# A nanobody against an IrrE N-terminal-like domain

The surface this nanobody (VHH) covers is mostly helical, with a charged stretch, a patch of aromatic and aliphatic side chains, and an edge near the N-terminus. It belongs to an IrrE N-terminal-like domain-containing protein from Desulfosporosinus metallidurans. All structures and binding effects here come from computation, not measurement.

Target sequence: MIKGRTNWTIAHELGHIILNHFIEFDIDNLNDEEHDILDREAEIFARELLMPREWVKSNCEHPLTISILAKLKNLFDVSWQAITYRLDELNIYSKDYVLSLHEARKIEKET

Starting nanobody: DVQLQASGGGSVQAGGSLRLSCVASQNISFFLELGWYRQVPGSQRERVALIKETGISYAGSVEGRFTISRDNAKNSIYLQMNNLKPEDSAVYYCRARWKEPYWGQGTQVTVSS

The predicted pose of the binder on its target:
């Protein structure tokens, strides 16, 4: 079931539409490099739409914990991967720092 | 830095099957893209199969014959290749992307008629 469409999928496709990718490019004949460029632009659009920079900054409590991360994830209704990427992209917390919180929780839960 | 180790290539007759594996040095559950590409000497590397949050996609020439999958517990990505044809002969590379892409060293697939 979770393999169906998500808010991310919708936001990503809206990115292509808003950025005029279907109008300005022959989508059926893109090479891999062109496809990657358009996808990166749509990803940037989707992250800003779903997780607006100022809302992320104002709602992120410090220091970050798994509980705080879960609150952010639920607030924006996104995946763990998406909120982690956004925090790293905005230079609030690095990917490695966030991953370390997940690893620490796994160890605690198993002892 | 992420390291990817591809394996499972080899020689097989047309109509045969192979299963490629790629083991990552880091947790693959956080990558945005996981995939397989292939390259014949003298040609550009071409996409074979991708897993993205938007879905799974295949090159038209392999759709219905190849299946990409993942096993997060083993940090592994797989490519099941069925009904192989001589034109599938290439070096196959796995790829994982967070921000920048990481590539495996490749594994040779040779399909004889």
């Amino acid at each position: 079931m979770i393999k169906g469409r998500t808010n991310w999928t919708i936001a990503h496709e809206l990115g292509h539409i808003i950025l005029n990718h279907f109008i300005e490019f022959d989508i059926d004949n893109l090479n891999d490099e062109e496809h990657d460029i358009l996808d990166r632009e749509a990803e940037i659009f989707a992250r800003e739409l779903l997780m607006p920079r100022e809302w992320v900054k104002s709602n992120c409590e410090h220091p970050l914990t798994i509980s705080i991360l879960a609150k952010l994830k639920n607030l924006f209704d996104v995946s763990w991967q998406a909120i982690t990427y956004r925090l790293d992209e905005l230079n609030i917390y690095s990917k490695d720092y966030v991953l370390s919180l997940h690893e620490a929780r796994k160890i605690e839960k198993e002892t | 830095d992420v390291q990817l180790q591809a394996s499972g290539g080899g020689s097989v007759q047309a109509g045969g099957s192979l299963r490629l594996s790629c083991v990552a040095s880091q947790n693959i559950s956080f990558f945005l893209e996981l995939g397989w590409y292939r390259q014949v000497p003298g040609s550009q590397r071409e996409r074979v199969a991708l897993i993205k949050e938007t879905g799974i996609s295949y090159a038209g020439s392999v759709e219905g014959r190849f299946t990409i999958s993942r096993d997060n517990a083993k940090n592994s990505i797989y490519l099941q290749m069925n009904n192989l044809k001589p034109e599938d002969s290439a070096v196959y590379y796995c790829r994982a992307r967070w921000k920048e892409p990481y590539w495996g060293q490749g594994t040779q697939v040779t399909v004889s008629s």

Numbering is sequential along each chain, not by an antibody scheme. Mutations are always in the binder, and each variant is compared with its parent, the best design so far.

## CDR1, CDR2 and their neighbours

Suppose L32F in CDR1 and E53I in CDR2 are introduced together. What happens to binding?

Result: It probably weakens. In the parent, L32 rests on target Y85 and E53 on target W8. The variant cannot be placed reliably, so neither mutation can be singled out.

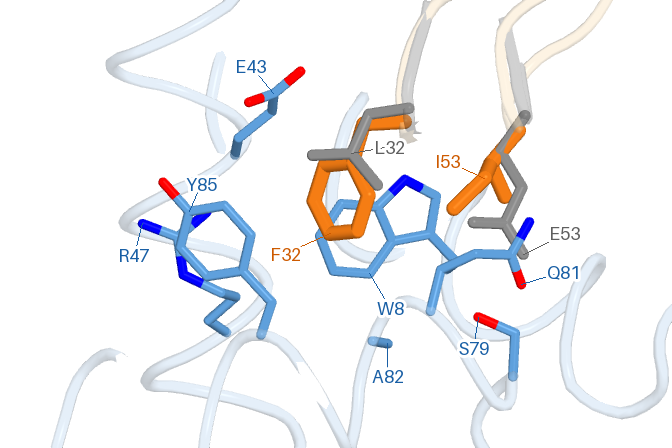
L32F and E53I near target W8 and Y85, with old side chains gray, new ones orange and target residues blue. In every panel, a dashed line is a polar contact in that particular model; the text counts only contacts that most of the models share.

How is K52Q in CDR2 expected to compare with the parent?

Result: Likely comparable, so the parent stays. The lysine's salt bridge to target D39 gives way to a glancing glutamine contact, suggesting that this ion pair adds little overall.

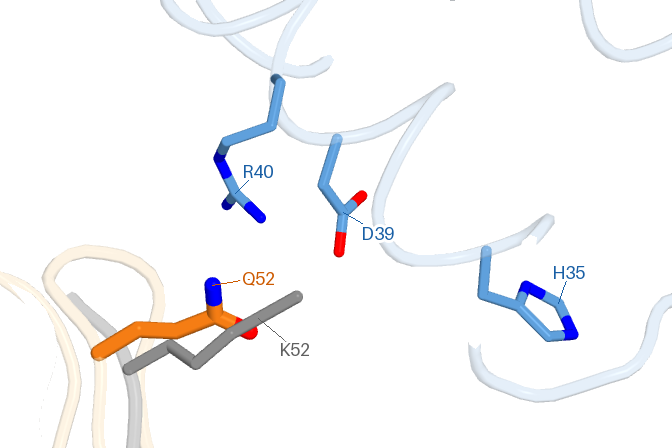
K52Q beside target H35, D39 and R40.

How does predicted affinity change with T54S in CDR2 and W98Y in CDR3?

Result: It rises, and this variant becomes the parent. Tyrosine keeps tryptophan's packing on target Y85 and K95, trading T84 for contact and a hydrogen bond with D88. Serine loses threonine's backbone hydrogen bond to target R5 and its contact with H12. The new bond to D88 is a plausible benefit, but the two mutations are not separated.

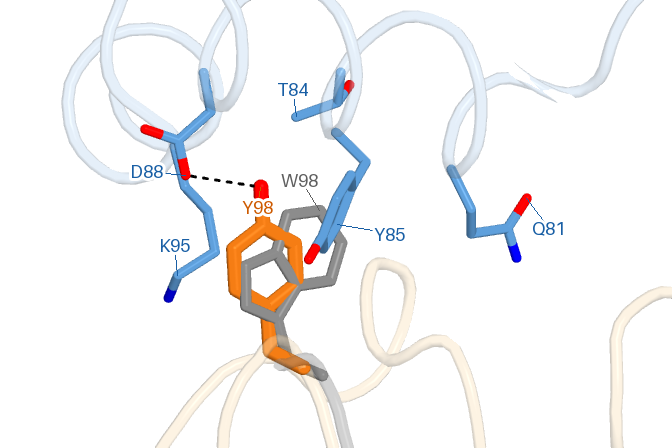
W98Y among target T84, Y85, D88 and K95.

What is the modelled binding outcome of E33Q in CDR1?

Result: Essentially unchanged, and it is not kept. Glutamate sits close to the acidic target residues D36, D39 and E43, whereas neutral glutamine hydrogen-bonds to E43. The chemistry looks better matched, yet brings no clear gain here.

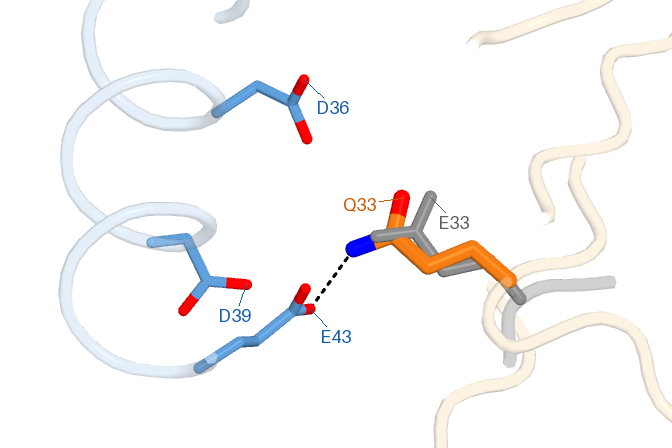
E33Q facing target D36, D39 and E43.

What impact does L32F alone have on predicted binding strength?

Result: It decreases. Phenylalanine keeps leucine's contact with target Y85 and also reaches W8. The added contact does not help, perhaps because a rigid ring fits this space less well than leucine.

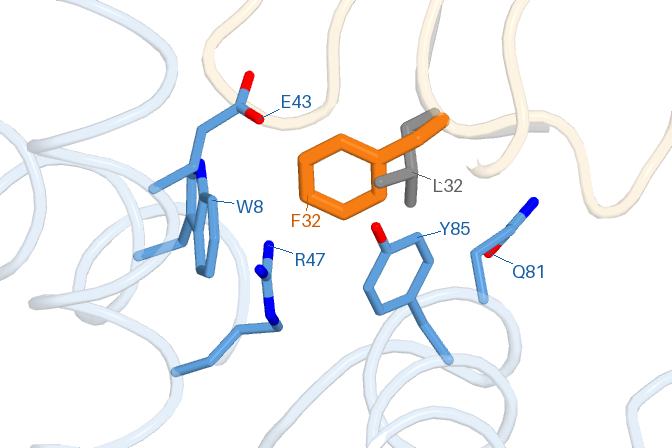
L32F with target W8 and Y85.

If N27Y in CDR1 is combined with E53R, what happens to binding?

Result: It probably weakens. Position 27 leaves target L99 and hydrogen-bonds to E103. Arginine at 53 stays on target W8 but swaps glutamate's hydrogen bond with S79 for one to the G4 backbone. Binder R95 also loses its salt bridge to target D36. Either mutation could be responsible.

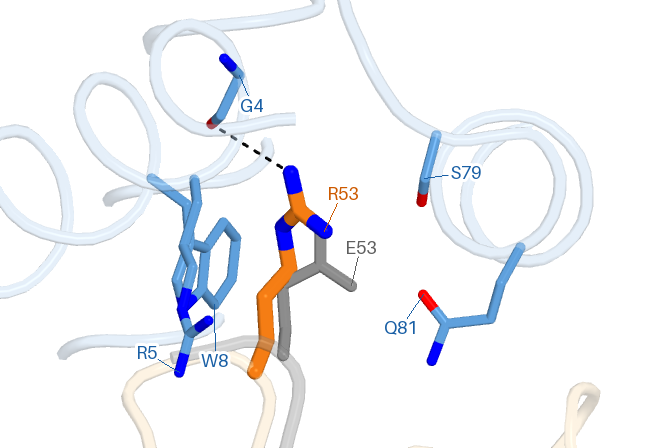
E53R near target G4, R5, W8 and S79.

Where are S29T in CDR1 and E53H expected to stand against the parent?

Result: About level, and neither is kept. Threonine loses serine's backbone hydrogen bond to target Q81. Histidine preserves the interactions with target W8 and S79 and adds a backbone hydrogen bond to R5. The changes may offset each other, or both may be minor.

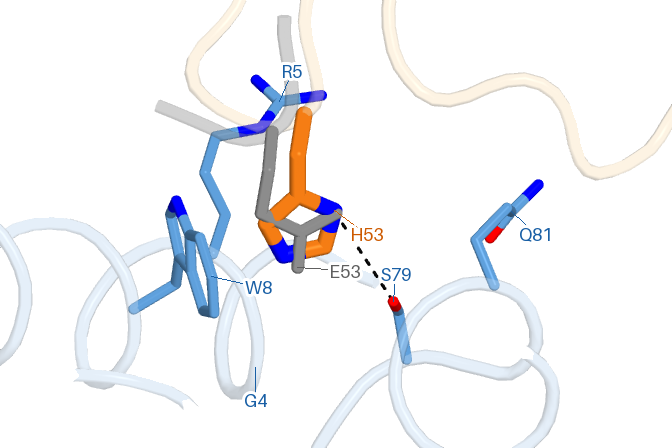
E53H near target R5, W8 and S79.

## CDR3 and the charged stretch

What does P101V in CDR3 do to predicted affinity?

Result: Affinity rises, and the mutation is carried forward. Proline and valine both merely graze target R40, so direct contact does not explain the gain. Binder F30 now reaches target K95, and removing proline's backbone constraint may let the loops settle differently.

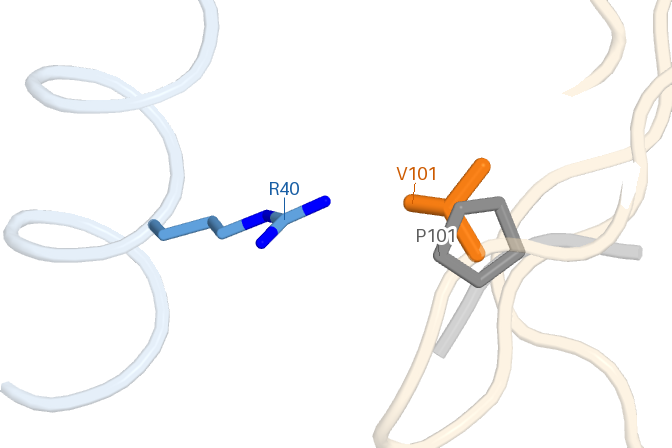
P101V beside target R40.

What binding outcome is computed for R97A with K99D, both in CDR3?

Result: Severely impaired, with no dependable binding geometry. In the parent, R97 lies against target R40 and pairs with E43, while K99 rests on target Y85 and pairs with D88. Alanine cannot form the first salt bridge, and aspartate would put like charges together at the second. Both may contribute.

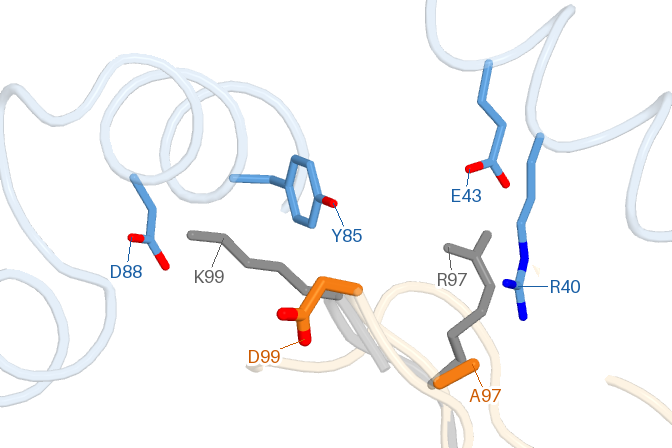
R97A and K99D laid onto the parent's pose, with target R40, E43, Y85 and D88.

## CDR1 and CDR3 at the aromatic patch

How do F30Y and F31M in CDR1 affect modelled binding strength?

Result: It increases, giving a new parent. Tyrosine keeps phenylalanine's contacts with target K95 and L99 but leaves T84 and H102. Position 31 only brushes target Q81, before and after. These contacts do not account for the gain, and the credit stays with the pair.

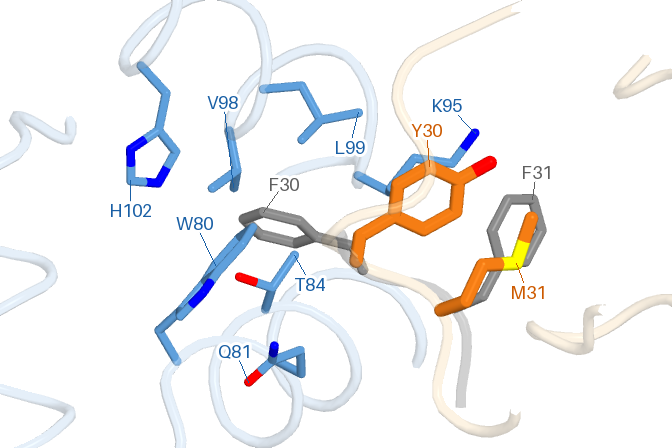
F30Y and F31M near target Q81, T84, K95, L99 and H102.

Suppose Y30H and L32E are made together. How does binding respond?

Result: It probably weakens sharply. Histidine still meets target K95 and L99, but with a smaller, more polar ring. Glutamate keeps leucine's contact with target Y85 and loses Q81. Placing a charge in a hydrophobic packing site may be costly, though histidine could share the blame.

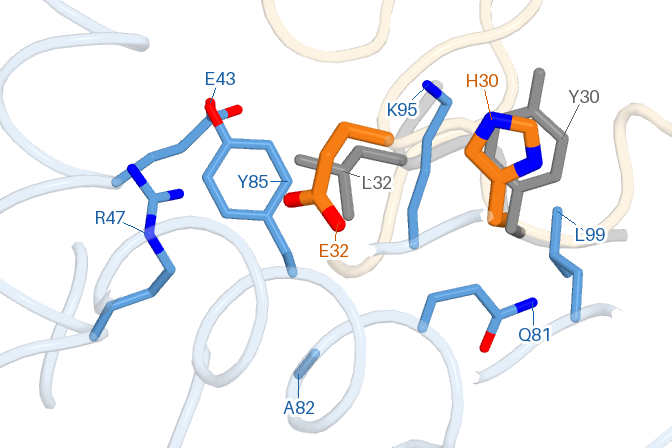
Y30H and L32E with target Q81, Y85, K95 and L99.

How are Y30I and Y98E together expected to compare with the parent?

Result: Likely much impaired. Isoleucine retains target K95 and L99, adding T84 and Y85, with a backbone hydrogen bond to the latter. Glutamate at 98 forms a salt bridge with target K95 but gives up tyrosine's packing and its hydrogen bond to D88. The ion pair appears a poor replacement for the ring.

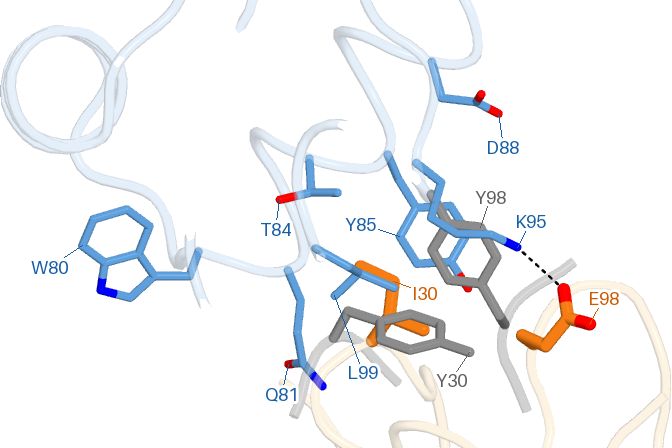
Y30I and Y98E among target T84, Y85, D88, K95 and L99.

How does predicted affinity change when Y30I is paired with Y98W?

Result: It falls, though less steeply. Isoleucine adds target T84 to the K95 and L99 contacts. Tryptophan covers target T84, Y85, D88 and K95 but lacks tyrosine's hydrogen bond. Since this variant and the previous one share Y30I, the comparison favors an aromatic ring over glutamate at 98.

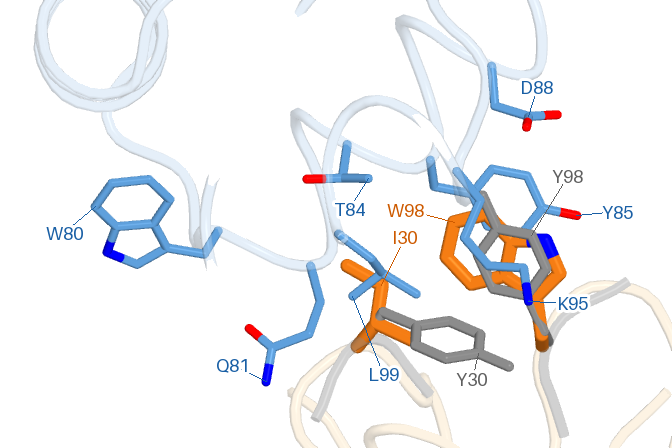
Y30I and Y98W among target T84, Y85, D88, K95 and L99.

## Across the charged stretch and its flanks

What is the modelled binding outcome of V101D?

Result: Little changed, so valine stays. Aspartate turns a marginal contact with target R40 into a salt bridge, and binder K52 gains one with target E43. The cost of stripping water from these charges may cancel their attraction.

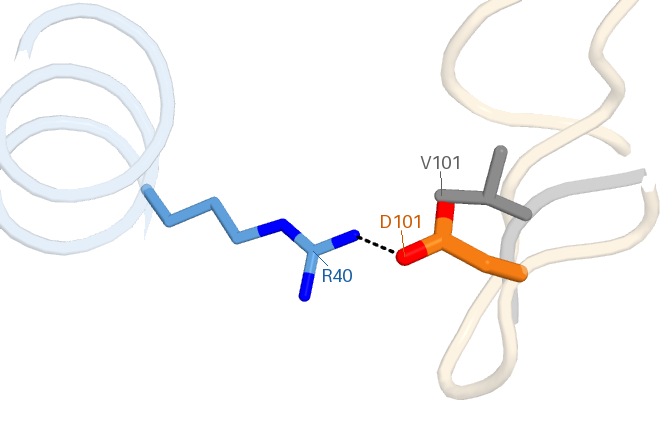
V101D beside target R40.

What impact do Y30F and R97F have on predicted binding strength?

Result: It decreases. Phenylalanine at 30 keeps target L99 and leaves K95 for W80, T84 and H102. Phenylalanine at 97 lies against target R40 and Y85 but cannot replace arginine's salt bridge to E43. That loss is a possible cause, though it is not isolated.

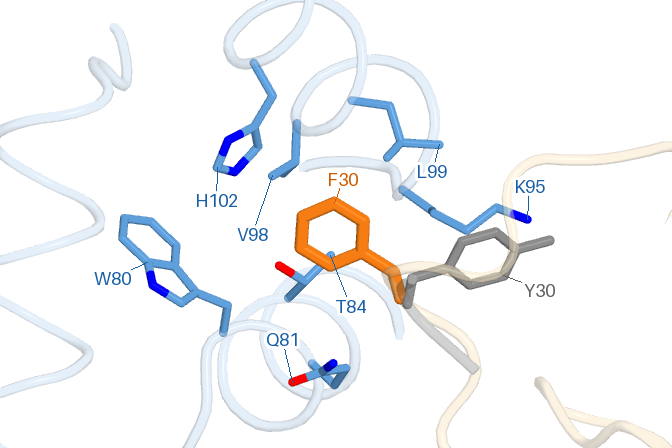
Y30F near target W80, T84, K95, L99 and H102.

If S54G is introduced with R95F in CDR3, what happens to binding?

Result: It probably weakens. Glycine, like serine, only skims target R5, W8 and T9. Phenylalanine at 95 loses arginine's salt bridge to target D36 and finds no stable partner. This looks the likelier cause, although glycine could also loosen CDR2.

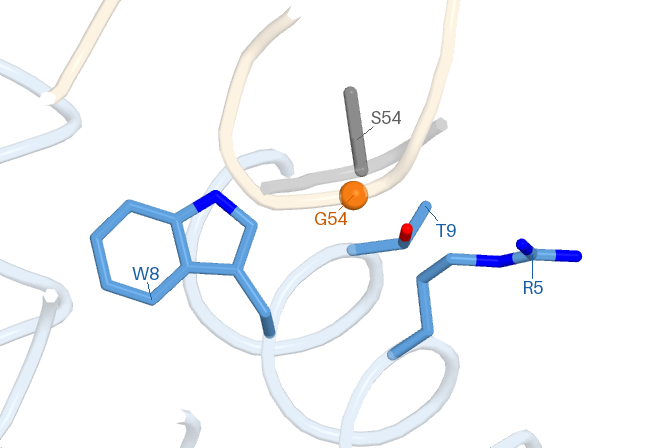
S54G near target R5, W8 and T9.

How is Y98R alone expected to compare with the parent?

Result: Likely far worse, and the variant has no reliable placement. Tyrosine's packing on target Y85, D88 and K95 and its hydrogen bond to D88 seem hard to replace. Arginine could in principle pair with target D88, but it lacks the ring and would bring positive charge near K95.

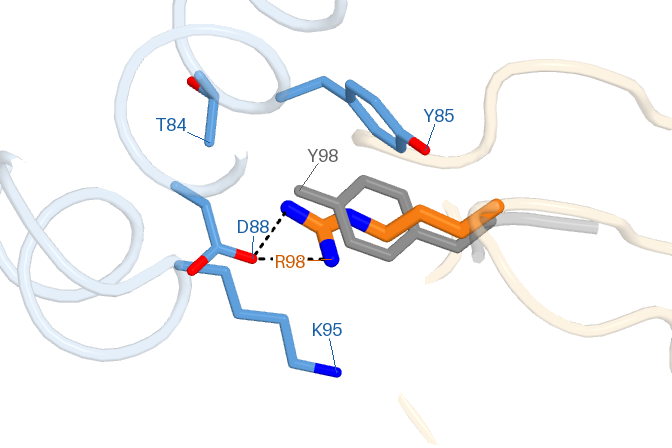
Y98R with target T84, Y85, D88 and K95.

What happens to predicted affinity when E33Q and K52Q are combined?

Result: It rises, and both are kept. Glutamine at 33 removes a negative charge near target D36, D39 and E43 and hydrogen-bonds to D39. Glutamine at 52 gives up the D39 salt bridge and only grazes target E43. In the framework, binder Q44 gains contact with target N31, and binder R45 pairs with target D32.

Each mutation alone made little difference in an earlier parent. Removing both opposite charges may relieve repulsion while preserving the binder's net charge, but the intervening mutations could matter too.

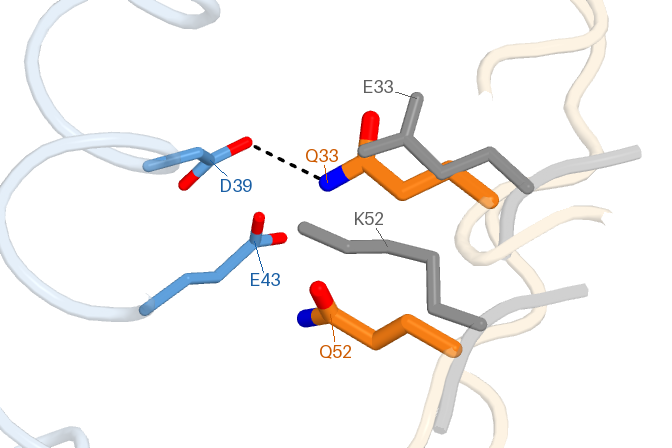
E33Q and K52Q near target D39 and E43.

## The complete interface

That last variant is the best overall. It carries F30Y, F31M, E33Q, K52Q, T54S, W98Y and P101V, has a confidently modelled interface, and is predicted to bind far better than the starting nanobody.

Final nanobody: DVQLQASGGGSVQAGGSLRLSCVASQNISYMLQLGWYRQVPGSQRERVALIQESGISYAGSVEGRFTISRDNAKNSIYLQMNNLKPEDSAVYYCRARYKEVYWGQGTQVTVSS

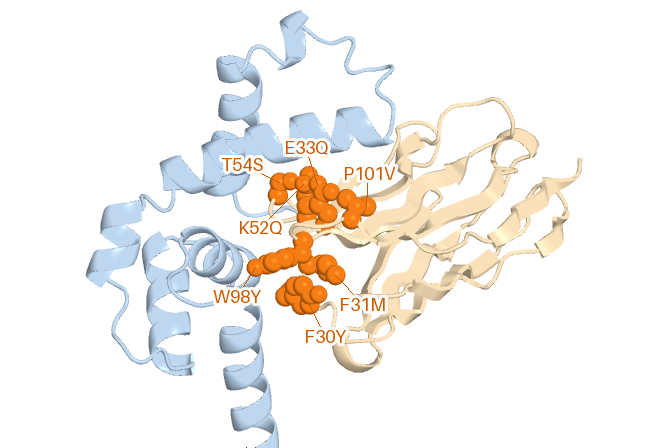
The whole final complex, with the target pale blue, the binder pale orange and side chains that differ from the start as orange spheres.

## What this target wants from a binder

At the aromatic patch, the predictions favor tyrosine at binder position 98, packed against target Y85 and K95 and hydrogen-bonded to D88. They also favor tyrosine at 30, over target W80, K95 and L99, though its evidence comes only from paired mutations. Leucine suits position 32, against target Q81 and Y85.

For the target's acidic residues, the predictions favor keeping CDR3 basic: binder R95 pairs with target D36, R97 with D36 and E43, and K99 with D88. Binder framework residues R45 and R47 add salt bridges to target D32 and D39. Neutral glutamines are preferred at 33 and 52 when introduced together, and valine beats proline at 101. At the edge, binder E53 meets target R5, W8 and S79, and histidine appears tolerable there.

The models argue against charge at 98, phenylalanine at 32 and, less certainly, glutamate at 32 or loss of the basic CDR3 side chains. An added contact or salt bridge does not by itself ensure stronger predicted binding.